Interviewer: The target is the archaeal small ribosomal subunit protein eS24: MEIEVVSERNNPLLRRVELRIRVEHKGKKTPTRDEVREAIAKIKKVQKDRVIVDYLHSEFGWGVSRGYVKIYDTKKDALEIEEEHILIRNGLIEKKEG

The starting nanobody, numbered sequentially along its chain, is: DVQLVESGGGLVQPGGSLRLSCAASESIPSDDRLAWYRQGPGEQRELVAVILSSGTTLYADSVKGRFTISRDNAKNMVYLLMSNLRPEDTAVYYCNRFGKGPWGQGTQVTVSS

Designer: All structures and binding outcomes here are predictions, with no measurements behind them.

Interviewer: What do P29S and D32K do in CDR1?

Designer: The mutant comes out ahead in the prediction and becomes the parent. Neither Pro29 nor Ser29 makes steady contact. Asp32 had none either, but Lys32 hydrogen-bonds to the backbone of target Leu79 and Glu82 and rests against Glu80. A long, positive side chain plausibly suits this acidic stretch.

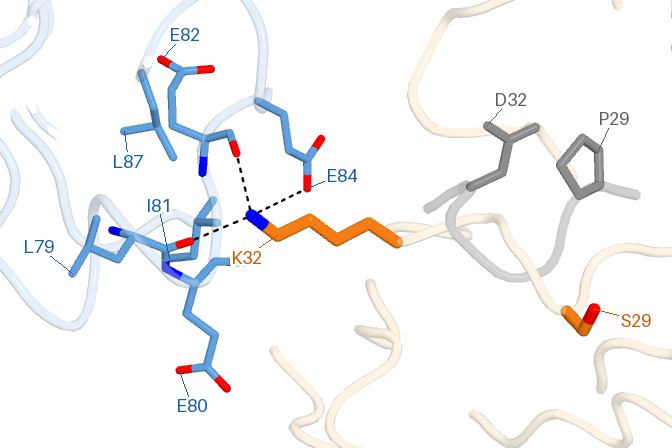
D32K and P29S near target Leu79, Glu80 and Glu82, with old side chains gray, new ones orange and target residues blue. Here and below, any dashes link polar atoms that lie close in one sampled model; the text counts only contacts that most of the models share.

Interviewer: And K32S with R33G?

Designer: Predicted binding is far weaker, with no reliable pose. Lys32 is lost along with Arg33, which bonded to the target's Ile81 backbone and lay against Glu83. Serine and glycine probably lack the necessary reach and charge.

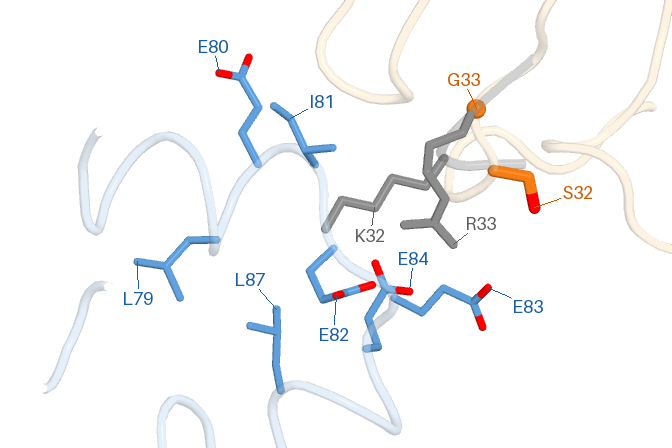
K32S and R33G overlaid on the parent's pose, near target Leu79 through Glu84.

Interviewer: What about S54K and L58S in CDR2?

Designer: They are expected to hurt badly, and the placement becomes uncertain. Ser54 hydrogen-bonded to target Glu80, while Leu58 sat against Arg15 and Ile81. Shrinking the leucine may sacrifice nonpolar contact.

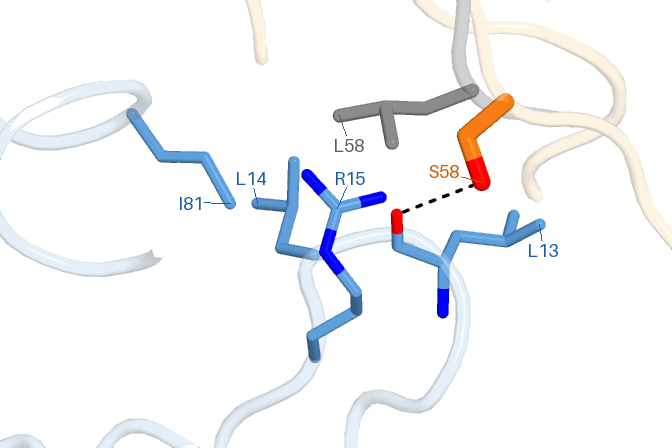
L58S near target Leu13, Arg15 and Ile81.

Interviewer: L58Y with Y59F?

Designer: This scores far below the parent, without a convincing pose. Tyr59 only grazed target Leu13, so I suspect a rigid ring fits poorly in Leu58's place.

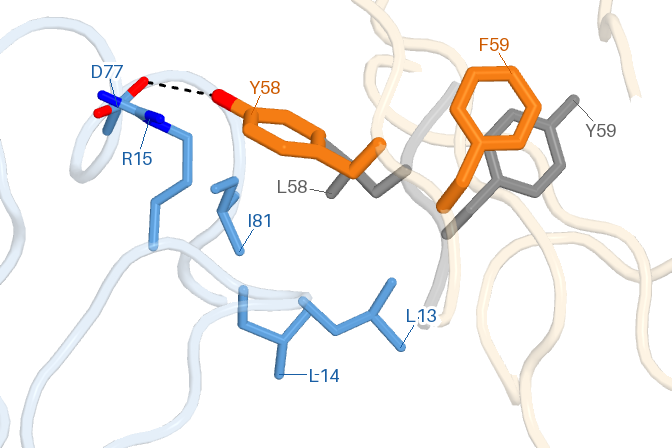
L58Y and Y59F near target Leu13, Arg15 and Ile81.

Interviewer: How do V50W and S54L fare?

Designer: They fall far behind in the prediction, and no dependable pose emerges. Val50 brushed target Leu13 and Leu14, where tryptophan may be too bulky. Leucine also cannot make Ser54's hydrogen bond to target Glu80.

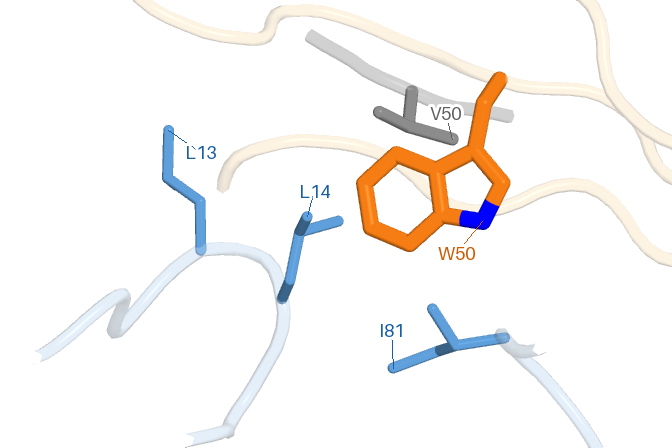
V50W near target Leu13, Leu14 and Ile81.

Interviewer: What happens with G99D and K100R in CDR3?

Designer: Predicted binding is stronger, making this the parent. Lys100 hardly reached target Glu83, whereas Arg100 forms a salt bridge with it, perhaps helped by its broad charged tip. Asp99, like the glycine, has no steady partner here. The binder's Leu52 now meets target Ile81 and its Phe98 meets Glu83, while Ser54 and Thr56 lose their hydrogen bonds to target Glu80.

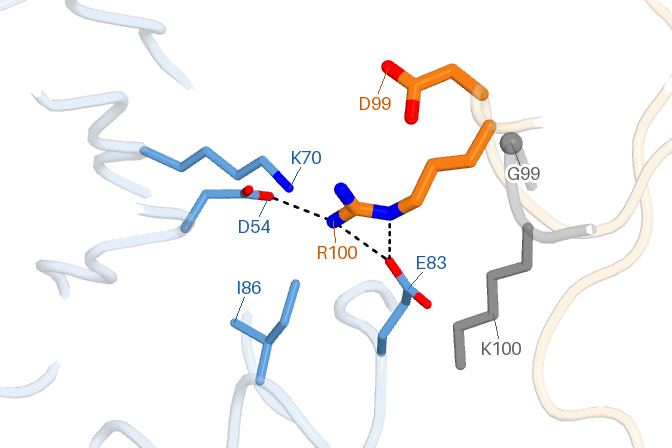
K100R and G99D near target Asp54, Lys70 and Glu83, with the old binder overlaid on the new pose.

Interviewer: K32N and S54H?

Designer: That mutant scores far below its parent. The pose moves, and neither new residue holds a contact. Ser54 was only skimming target Glu80, so losing Lys32's backbone bonds seems the likelier cause.

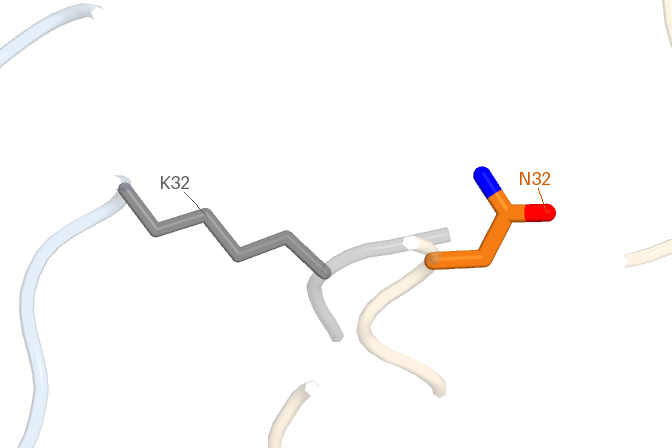
K32N, with the old binder overlaid on the new pose and no target residue close enough to draw.

Interviewer: What about L58H with R100Y?

Designer: Predicted binding weakens sharply, leaving no trustworthy pose. A polar ring replaces the leucine against target Leu13, and neutral tyrosine cannot keep the salt bridge to Glu83. Either could be responsible.

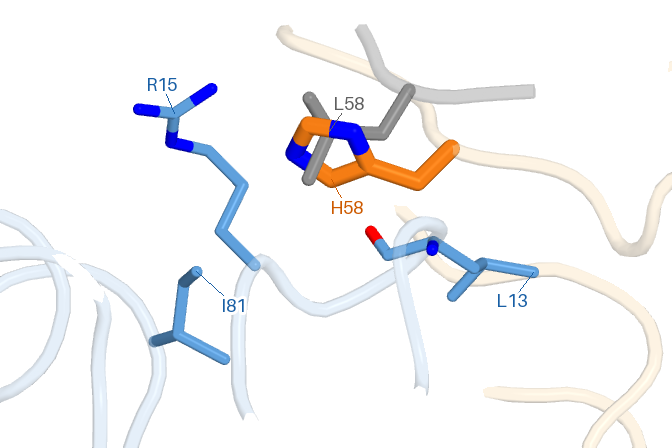
L58H near target Leu13, Arg15 and Ile81.

Interviewer: And K32Y with F98Q?

Designer: They come out far behind in the prediction. In a shifted pose, Gln98 trades phenylalanine's contact with target Glu83 for contact with Leu14 and a hydrogen bond to Arg16. But Tyr32 merely brushes target Glu83, without lysine's backbone bonds. The binder's Asp31 bonds to the backbone of target Glu84, bringing like charges together.

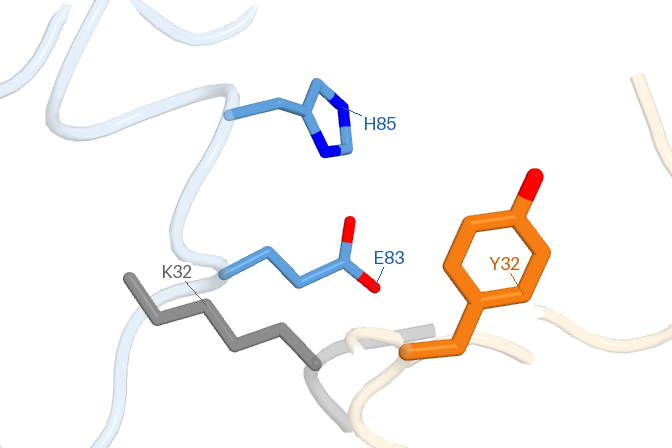
K32Y near target Glu83 and His85, with the old binder overlaid on the new pose.

Interviewer: What do L58M and F98I do?

Designer: The mutant scores far above the parent and replaces it. Met58 keeps leucine's contact with target Leu13. As the pose shifts, Ile98 settles against target Leu14, a more natural hydrophobic partner than the Glu83 that Phe98 touched. Arg33 gains a salt bridge to that glutamate, and Lys32 moves its packing from target Glu80 to Glu82. Reseating the binder may explain the gain, but neither mutation can be credited alone.

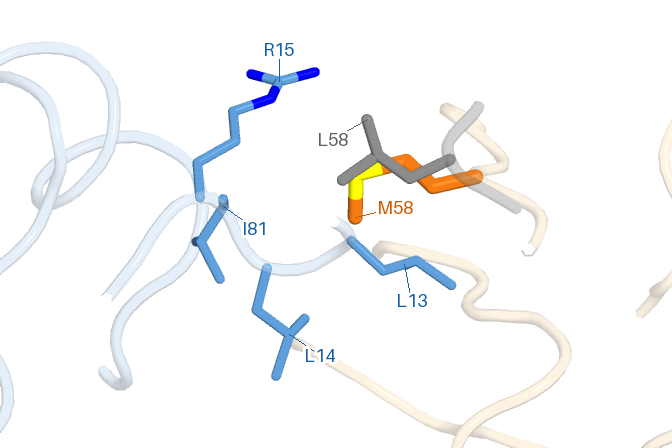
L58M near target Leu13, Leu14, Arg15 and Ile81.

Interviewer: Then I98L and D99L?

Designer: They are expected to hurt greatly. In the current parent, Asp99 forms salt bridges with target Arg16 and Lys70 and hydrogen-bonds to Tyr68. Leu99 does none of this, and Leu98 only grazes target Leu14, which isoleucine sat against. Arg100 also loses a salt bridge to target Asp54. Restored CDR2 bonds to target Glu80 apparently cannot compensate.

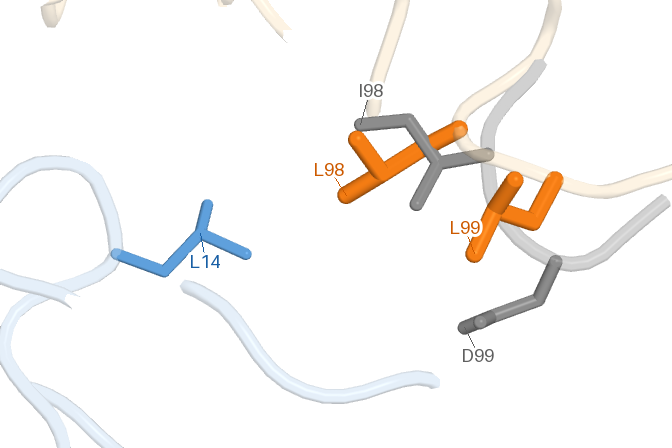
D99L and I98L near target Leu14, with the old binder overlaid on the new pose.

Interviewer: T56N with Y59M?

Designer: They come out about level in the prediction, so the parent stays. Asn56 hydrogen-bonds to target Glu80, which threonine scarcely touched, and Met59 remains as marginal to target Leu13 as tyrosine was. Extra packing elsewhere, on target Ile81 and Leu14, brings no clear benefit.

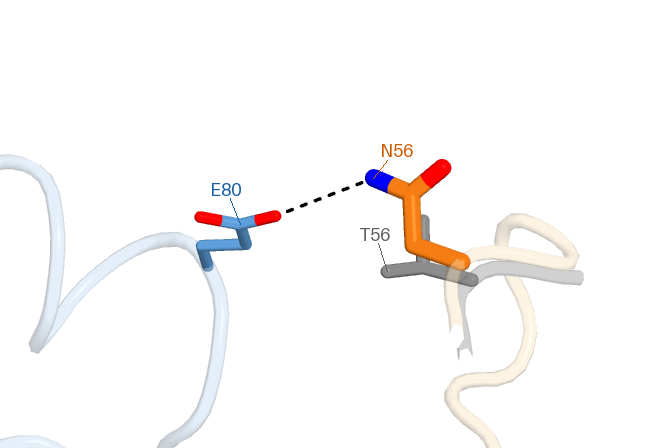
T56N beside target Glu80.

Interviewer: How about L52F and D99W?

Designer: Predicted binding is much weaker, and the pose is unresolved. Leu52 had little contact, just brushing target Glu80. Tryptophan puts a large neutral ring where Asp99 paired with target Arg16 and Lys70, probably the greater disruption.

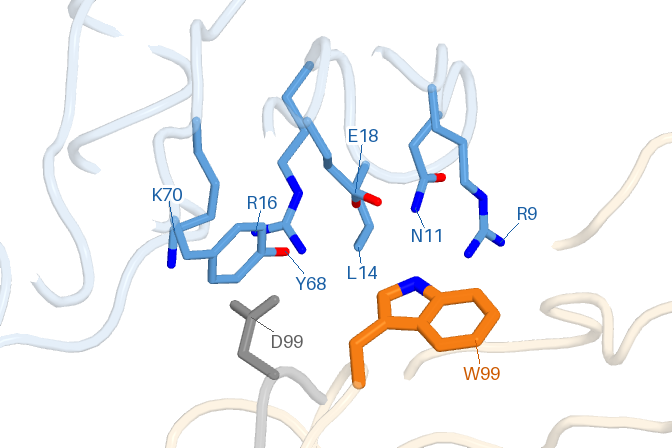
D99W overlaid on the parent's pose, near target Arg16, Tyr68 and Lys70.

Interviewer: I98P and D99N?

Designer: This lands far behind in the prediction, with no credible pose. Asparagine keeps Asp99's size without its charge, suggesting that the salt bridges matter. However, proline may also distort the loop where Ile98 met target Leu14.

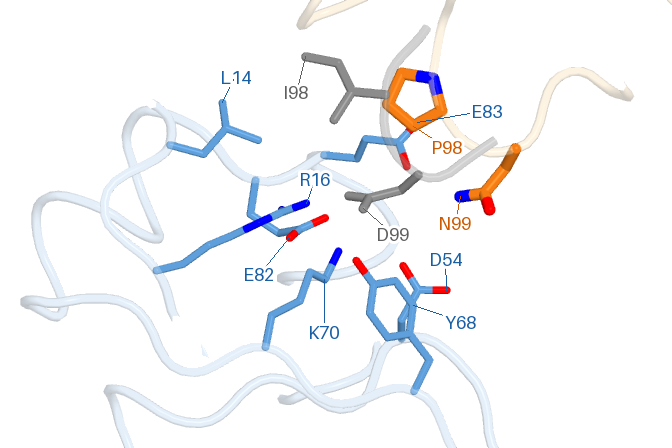
D99N and I98P overlaid on the parent's pose, near target Leu14, Arg16 and Lys70.

Interviewer: And D99W paired with L52G?

Designer: It scores far below the parent and lacks a settled pose. That happens with either glycine or phenylalanine at 52, pointing toward the shared loss of Asp99's contacts without proving it.

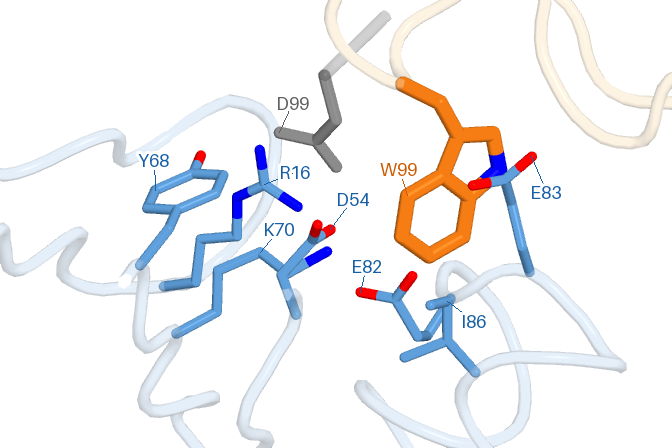
D99W overlaid on the parent's pose, near target Arg16, Asp54 and Lys70.

Interviewer: L52G with I98F?

Designer: These are expected to hurt severely, and the binder has no clear placement. Phenylalanine may fit target Leu14 less well than isoleucine, while glycine removes Leu52's light contact and could loosen CDR2.

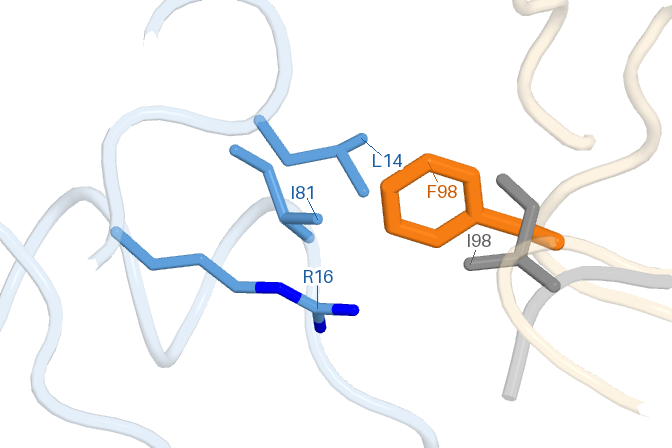
I98F overlaid on the parent's pose, near target Leu14, Arg16 and Ile81.

Interviewer: What about L52Q and D99G?

Designer: Predicted binding drops steeply, without a reliable pose. Glutamine replaces a leucine at the fringe of the interface, but glycine removes the whole side chain linking position 99 to target Arg16, Tyr68 and Lys70, which likely matters more.

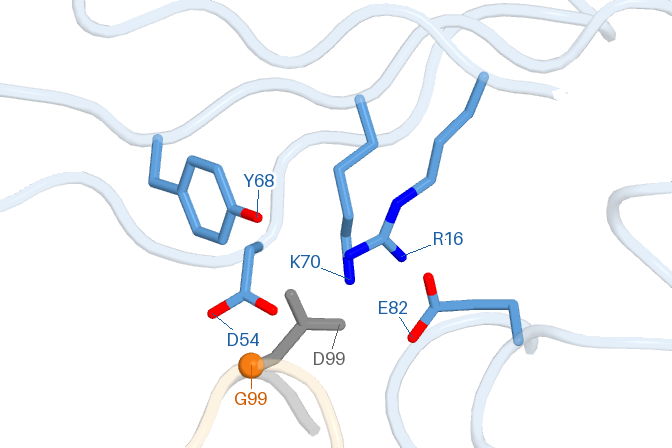
D99G overlaid on the parent's pose, near target Arg16, Tyr68 and Lys70.

Interviewer: L52M and I98F?

Designer: The mutant comes out far behind in the prediction. Met52 reaches target Ile81, but Phe98 lies against Glu83 instead of Leu14. Arg33 loses both its salt bridge to target Glu83 and its bond to the Ile81 backbone, so the ring may be displacing it.

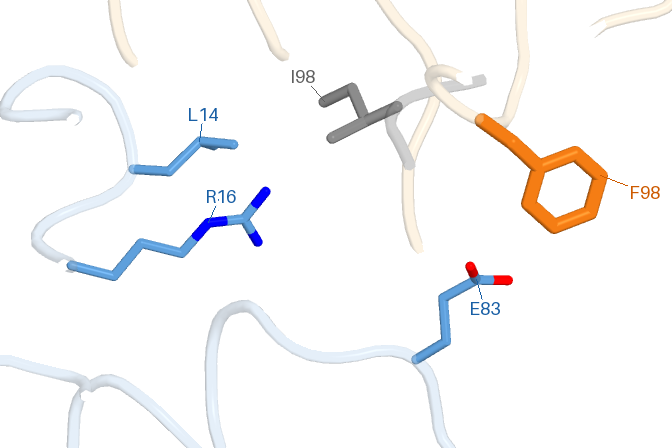
I98F near target Leu14, Arg16 and Glu83.

Interviewer: Which design is best overall?

Designer: The one carrying P29S, D32K, L58M, F98I, G99D and K100R, which scores far above the start and has a confidently predicted interface: DVQLVESGGGLVQPGGSLRLSCAASESISSDKRLAWYRQGPGEQRELVAVILSSGTTMYADSVKGRFTISRDNAKNMVYLLMSNLRPEDTAVYYCNRIDRGPWGQGTQVTVSS

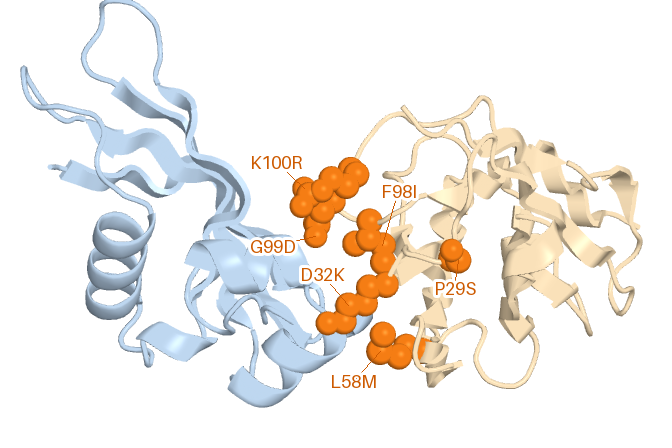
The final complex, with the target pale blue, the binder pale orange and side chains that differ from the start as orange spheres.

Interviewer: What does this target want from a binder?

Designer: The predictions favor long, positive side chains along its acidic stretch: Lys32 and Arg33 bond to the backbone at target Leu79, Ile81 and Glu82, while Arg33 and Arg100 pair with Glu83. Arg100 also reaches target Asp54. Position 99 favors aspartate, serving target Arg16, Lys70 and Tyr68 despite acidic neighbors. Target Leu13 and Leu14 suit nonaromatic hydrophobic side chains, supplied by framework Leu47 with Val50, Met58 and Ile98.

Because mutations come in pairs, individual roles remain inferences. Still, the predictions argue against removing those charges or putting rings at binder positions 50, 58 and 98, and extra hydrogen bonds to target Glu80 appear to offer little.